Scientist: The target is macrophage migration inhibitory factor from Xenopus laevis: PVFTIRTNVCRDSVPDTLLSDLTKQLAKATGKPAEYIAIHIVPDQIMSFGDSTDPCAVCSLCSIGKIGGPQNKSYTKLLCDILTKQLNIPANRVYINYYDLNAANVGWNGSTFA

The starting nanobody is: QVQLVESGGALVQPGGSLRLSCAASGFTSRPYGMRWYRQAPGKEREWVAGIILSDGTTSYEDSVEGRFTISRDDARNTVYLQMNSLKPEDTAVYYCAALARRSLTSYGLYWGQGTQVTVSS

Structure prediction before any mutation:
């Protein structure tokens, strides 16, 4: 799985532990091994949410399976809690887009997962 | 000249209480949020508590929830950390951080210098 955060919070404000915490929490939540989880944090972005430049984030979670209505609700609660605690971004200023990928469309280690 | 000044760190016995203060000055606009972090010897700095100043939403790290309370005094641009039922594991340098605007479209953290809390019998 790949989780990406785009935010207008500055790089210096991203806690050193955020990468490892996201990896651990997503491994637990998805049941996927931590070594297959990639985290991408993109700070310092020009962004608005609801015509405001207060702290906000636009995120995506891409995974081969483990994407669905009830699971996505659980992921949203988990990830928003982390963003509020560690980046001070309120949950109502976060969007997370979920993508269920076909194994044939994900490359790793010189091949696909098909 | 952004400045955050922590105070109130002391030596206390287990089970005791302390109140830390963080006074903020020099910001051109009010910070969006304030946070407390701590760093024990040989460990990485860890987040402890935070408050979003626009609506008062508070949050806490699991090991301190129920024992620590973050609060604010808007008139003095000061936040507090009330620490109750202190344990030796709470021994650390405590840092205040403010999330404030750095540009028209971005926010960043500003740090204080820290105050030492020691919990020992």
């Amino acid at each position: 799985p790949v989780f990406t955060i785009r935010t207008n919070v500055c790089r210096d404000s991203v806690p050193d532990t955020l990468l490892s915490d996201l990896t651990k929490q997503l491994a637990k939540a998805t049941g996927k091994p931590a070594e297959y989880i990639a985290i991408h944090i993109v700070p310092d972005q020009i962004m608005s949410f609801g015509d405001s430049t207060d702290p906000c984030a636009v995120c995506s979670l891409c995974s081969i399976g483990k994407i669905g209505g009830p699971q996505n609700k659980s992921y949203t609660k988990l990830l928003c809690d982390i963003l509020t605690k560690q980046l001070n971004i309120p949950a109502n200023r976060v969007y997370i887009n979920y993508y269920d990928l076909n194994a044939a469309n994900v490359g790793w280690n010189g091949s696909t997962f098909a | 000249q952004v400045q955050l000044v922590e105070s109130g760190g002391a030596l206390v016995q287990p089970g005791g209480s302390l109140r830390l203060s963080c006074a903020a000055s020099g910001f051109t606009s009010r910070p969006y949020g304030m946070r407390w972090y701590r760093q024990a010897p040989g460990k990485e700095r860890e987040w402890v508590a935070g408050i979003i100043l626009s609506d008062g939403t508070t949050s806490y790290e699991d090991s301190v929830e129920g024992r620590f309370t973050i609060s604010r005094d808007d008139a003095r641009n000061t936040v507090y950390l009330q620490m109750n039922s202190l344990k030796p594991e709470d021994t650390a340098v405590y840092y205040c951080a403010a999330l404030a605007r750095r540009s028209l479209t971005s926010y960043g953290l500003y740090w204080g210098q820290g105050t030492q809390v020691t919990v020992s019998s």

All structures and shifts in binding here are computed predictions, with no measurement to confirm them.

The first trial changes the binder's leucine 104 to glutamine, in CDR3, numbering sequentially along each chain. What happens?

Colleague: Predicted binding stays equally poor. Neither version docks convincingly, so there are no contacts to compare, and the start remains the working design.

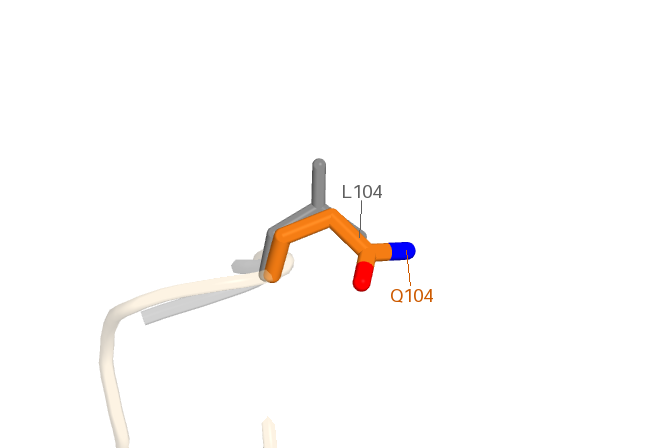
Leucine 104 to glutamine, with the old side chain gray, the new one orange, and no target residue near enough to appear in blue. Only one of the repeated predictions is pictured each time, with dashes for its possible hydrogen bonds; the description keeps to bonds found in a majority of the models.

Scientist: And glycine 108 to glutamine, in the same loop?

Colleague: It is no more likely to bind, by the model. The added side chain leaves the placement uncertain and is not kept.

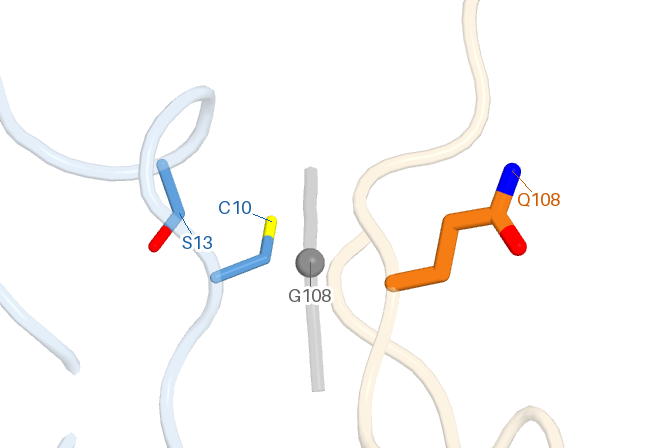
Glycine 108 to glutamine, beside target Cys10 and Ser13.

Scientist: What about leucine 109 to asparagine, next door?

Colleague: Computed binding is just as poor. This polar replacement gives no reliable pose either, so leucine stays.

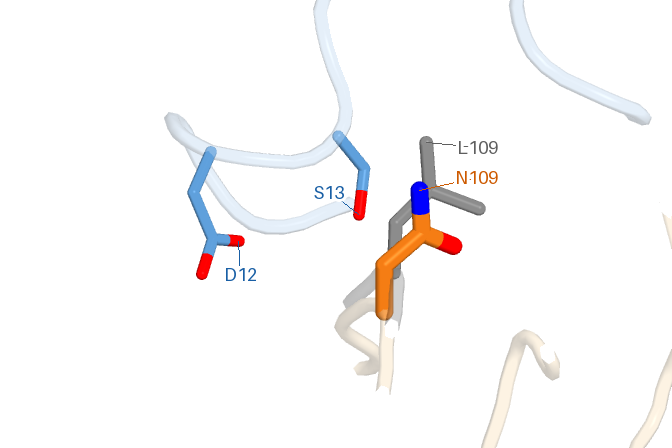
Leucine 109 to asparagine, near target Asp12 and Ser13.

Scientist: Tyrosine 107 to leucine, also in CDR3?

Colleague: Predicted binding is again unchanged. With or without the ring, there is no dependable interface to interpret, and tyrosine remains.

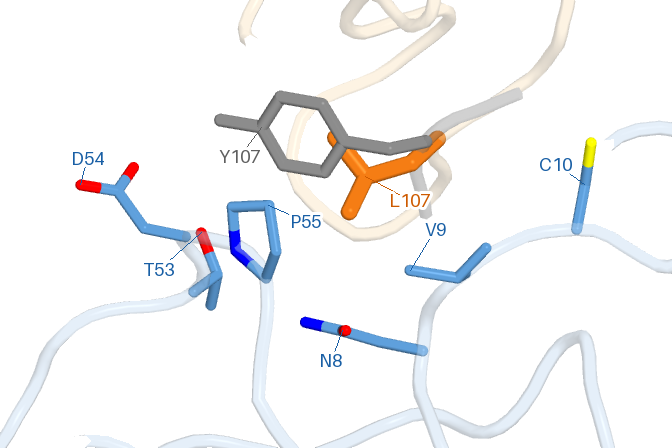
Tyrosine 107 to leucine, with target Asn8, Cys10, Asp54 and Pro55.

Scientist: How does serine 106 to leucine fare?

Colleague: Computed binding goes up. The nanobody now has a credible pose, with this CDR3 leucine against target Asn8, Cys10 and Asp44. Its larger, nonpolar side chain probably supplies packing that serine cannot. Leu106 joins the working design.

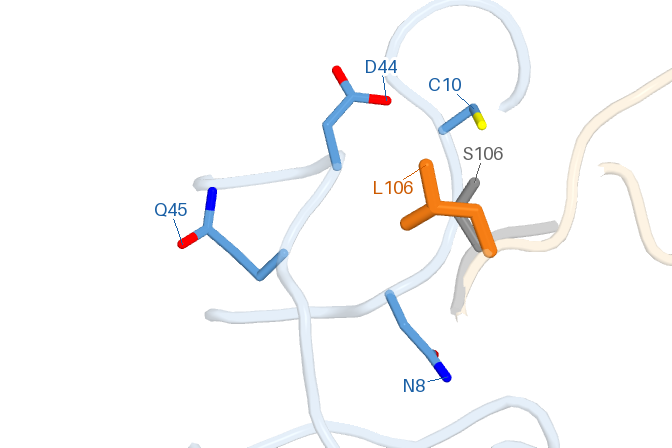
Serine 106 to leucine, among target Asn8, Cys10, Asp44 and Gln45.

Scientist: On that background, what does glycine 108 to threonine do?

Colleague: It is predicted to diminish binding. Glycine only grazes target Cys10 and Ser13, and with threonine the pose becomes unreliable. Branching close to the backbone may disturb the loop, so glycine stays.

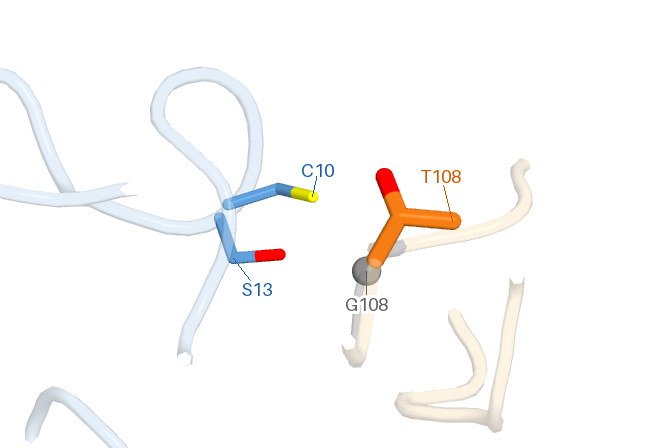
Glycine 108 to threonine, beside target Cys10 and Ser13.

Scientist: And leucine 99 to asparagine, early in CDR3?

Colleague: Predicted binding holds about level. Either residue rests against target Asn88. Binder Trp47 and Tyr60 gain hydrogen bonds to target Lys85, and binder Arg35 meets target Gln86, but binder Thr105 leaves target Ile46. These shifts may cancel out, and leucine is retained.

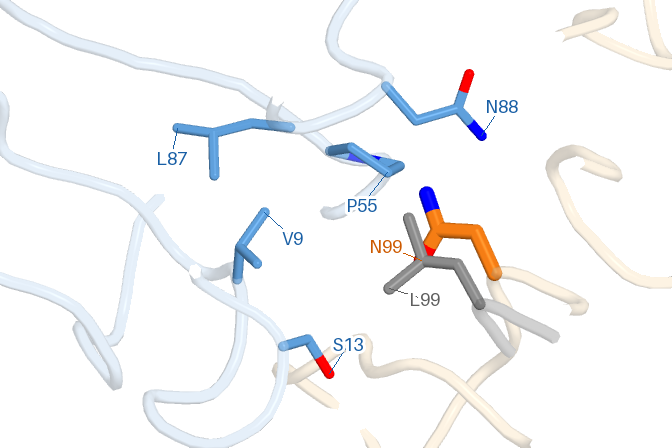
Leucine 99 to asparagine, with target Val9, Pro55, Leu87 and Asn88.

Scientist: What follows from arginine 102 to alanine, in CDR3?

Colleague: Predicted binding is far weaker. Arginine lies against target Cys10 and forms a salt bridge with target Asp12. Alanine has neither the reach nor the charge, which plausibly explains why no convincing pose survives. Arginine stays.

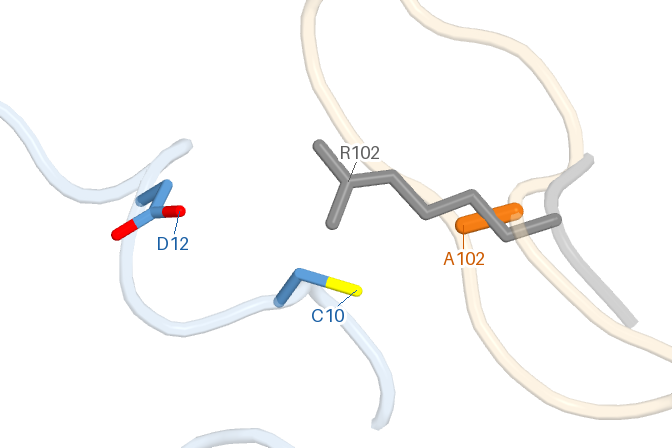
Arginine 102 to alanine, near target Cys10 and Asp12.

Scientist: Over in CDR2, isoleucine 52 to glutamate?

Colleague: Computed binding hardly moves. Isoleucine touches target Asn88, whereas glutamate finds no steady partner. Binder Tyr37 gains hydrogen bonds to target Lys85 and Asn88, and binder Glu61 pairs with that lysine's charge. Meanwhile, binder Arg101 loses its bonds to target Thr53 and Asp54, and binder Leu104 its bond to that threonine. One patch seems traded for another, and the mutation is dropped.

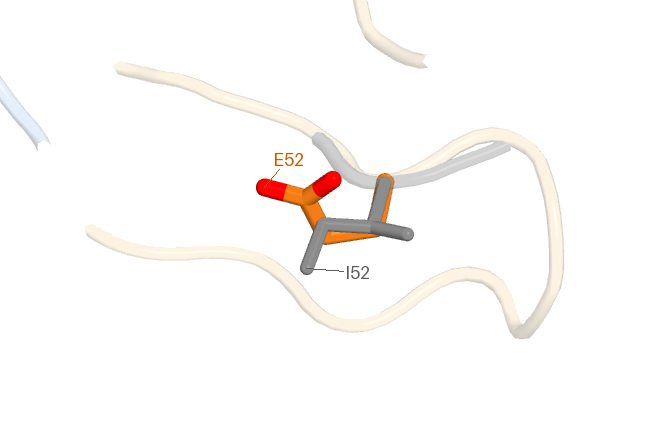
Isoleucine 52 to glutamate, with the old binder laid onto the new pose and no target residue close enough to draw.

Scientist: Back in CDR3, leucine 106 to aspartate?

Colleague: Computed binding goes down sharply. Leucine's packing against target Asn8, Cys10 and Asp44 gives way to an uncertain pose. Aspartate offers little nonpolar surface and may repel the target's Asp44, so the working design keeps leucine.

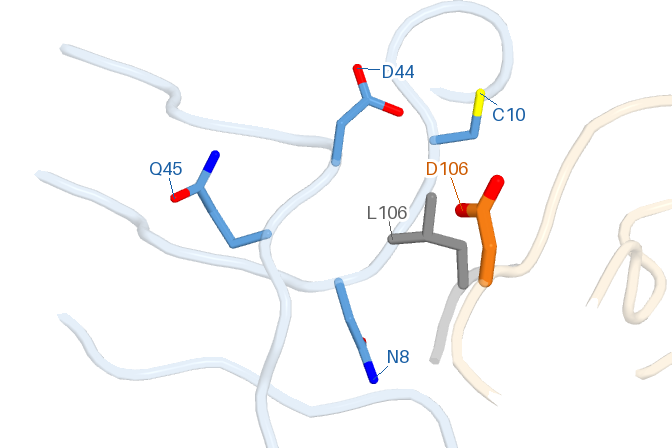
Leucine 106 to aspartate, among target Asn8, Cys10, Asp44 and Gln45.

Scientist: How about leucine 109 to threonine?

Colleague: It is about as likely to bind, by the model. Both residues touch target Ser13 and hydrogen-bond to it through their backbone, and threonine adds a side-chain bond. Binder Trp47 and Tyr60 gain bonds to target Lys85, while binder Leu99 shifts from target Asn88 to Val9. The new bonds may merely replace bonds to water. Leucine stays.

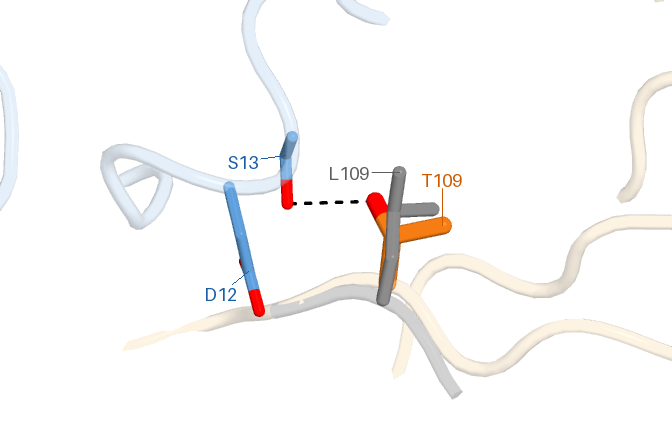
Leucine 109 to threonine, near target Asp12 and Ser13.

Scientist: And glycine 108 to lysine?

Colleague: Predicted binding is much the same. Lysine makes fuller contact with target Cys10 and forms a salt bridge with target Asp12, but binder Arg102 loses its own bridge to that aspartate. One positive charge apparently substitutes for another, and glycine remains.

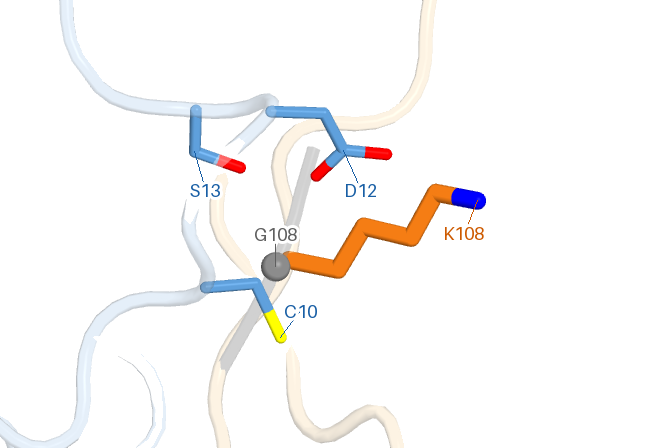
Glycine 108 to lysine, with target Cys10, Asp12 and Ser13.

Scientist: What does leucine 104 to serine do?

Colleague: It is predicted to boost binding. Both residues hydrogen-bond to target Thr53 through their backbone, so the contacts do not explain the gain. Serine may better suit a position where leucine has no target surface to lie against. Glutamine, also polar, showed no benefit here, but that was before any reliable pose existed. Ser104 is carried forward with Leu106.

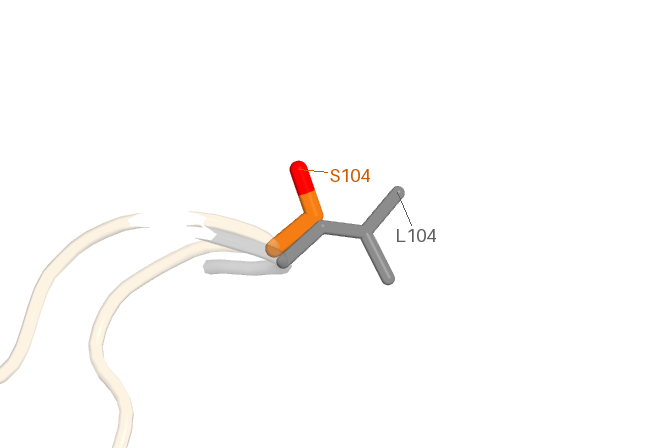
Leucine 104 to serine, with no target residue close enough to draw.

Scientist: In CDR1, tyrosine 32 to methionine?

Colleague: Predicted binding is weaker. Methionine touches target Asp54, Pro55 and Pro90, just as tyrosine does. Elsewhere, binder Arg35 leaves target Leu87 for contacts with Lys85 and Gln86, and binder Ile52 moves from target Pro90 to Thr84. The flexible chain may fit less well than the ring, though the cause is unclear. The mutation is not kept.

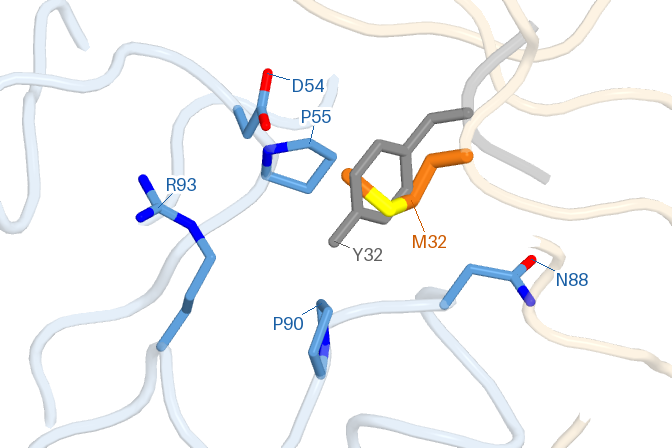
Tyrosine 32 to methionine, with target Asp54, Pro55, Asn88, Pro90 and Arg93.

Scientist: What about glycine 108 to serine?

Colleague: Computed binding goes down. Serine meets target Cys10 and adds hydrogen bonds to target Asp12 and Ser13, yet binder Ser104 loses its backbone bond to target Thr53. The local gains may pull another part of the loop out of place. Glycine stays.

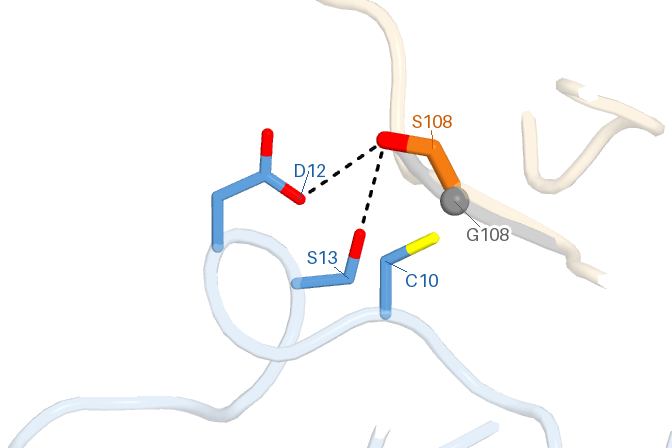
Glycine 108 to serine, beside target Cys10, Asp12 and Ser13.

Scientist: And tyrosine 32 to serine?

Colleague: Predicted binding is stronger. Serine keeps the contact with target Pro55 and gives up Asp54 and Pro90. Binder Arg35 switches its hydrogen bond from the backbone of target Gln86 to that of Lys85, and leaves target Leu87. Given methionine's result, a small polar residue may let the surfaces settle together more comfortably. Ser32 enters the working design.

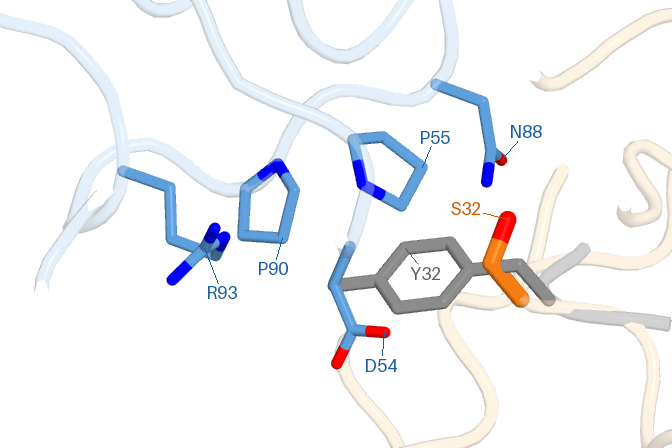
Tyrosine 32 to serine, with target Asp54, Pro55, Asn88, Pro90 and Arg93.

Scientist: How does tyrosine 107 to isoleucine fare, in CDR3?

Colleague: It is less likely to bind, by the model. The backbone bonds to target Asn8 and Cys10 persist, as does contact with Pro55, but the hydrogen bond and packing with target Asp54 disappear. Binder Arg102 also loses target Cys10, and binder Leu106 loses target Asn8, although binder Arg101 gains contacts with target Thr53. Tyrosine's ring and hydroxyl probably help brace the loop, so it stays.

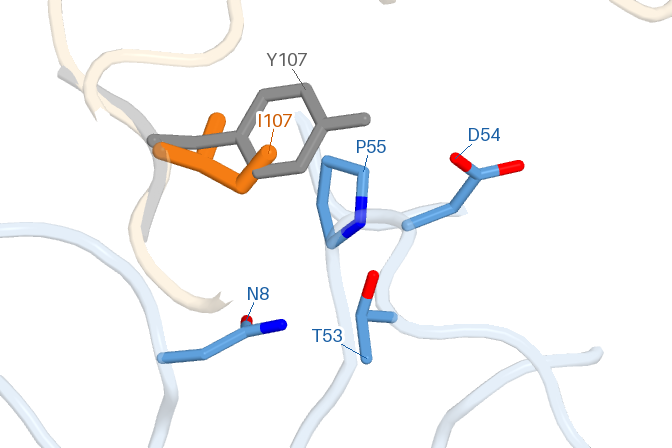
Tyrosine 107 to isoleucine, near target Asn8, Thr53, Asp54 and Pro55.

Scientist: Which design ranks highest overall?

Colleague: The one combining serine 106 to leucine, leucine 104 to serine and tyrosine 32 to serine. Its predicted binding is far stronger than the start's, with moderate confidence in the interface.

Its sequence is: QVQLVESGGALVQPGGSLRLSCAASGFTSRPSGMRWYRQAPGKEREWVAGIILSDGTTSYEDSVEGRFTISRDDARNTVYLQMNSLKPEDTAVYYCAALARRSSTLYGLYWGQGTQVTVSS

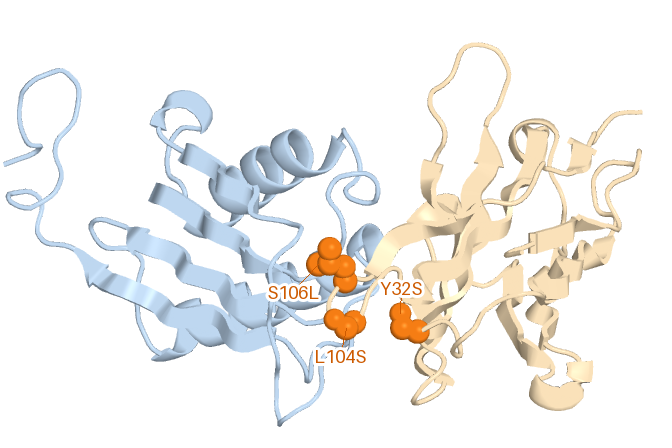
The whole final complex, with the target pale blue, the binder pale orange and side chains that differ from the start as orange spheres.

Scientist: So what does this target want from a binder?

Colleague: The predictions favor a CDR3 that lies along the target's loops. It offers a nonpolar leucine at 106 against target Asn8, Cys10 and Asp44, a long, positive arginine at 102 for target Asp12, and a tyrosine at 107 that reaches target Asp54 while its backbone pairs with Asn8 and Cys10. Binder Arg101 also engages target Asp54, and binder Arg35, Trp47 and Ser59 meet the target helix at Lys85.

Small, polar serine is favored at binder positions 32 and 104, and nothing tried improves on glycine at 108. The predictions argue against aspartate or serine at 106, alanine at 102, isoleucine at 107, methionine at 32, and threonine or serine at 108. They also give little reason to add a hydrogen bond or salt bridge that displaces an existing one.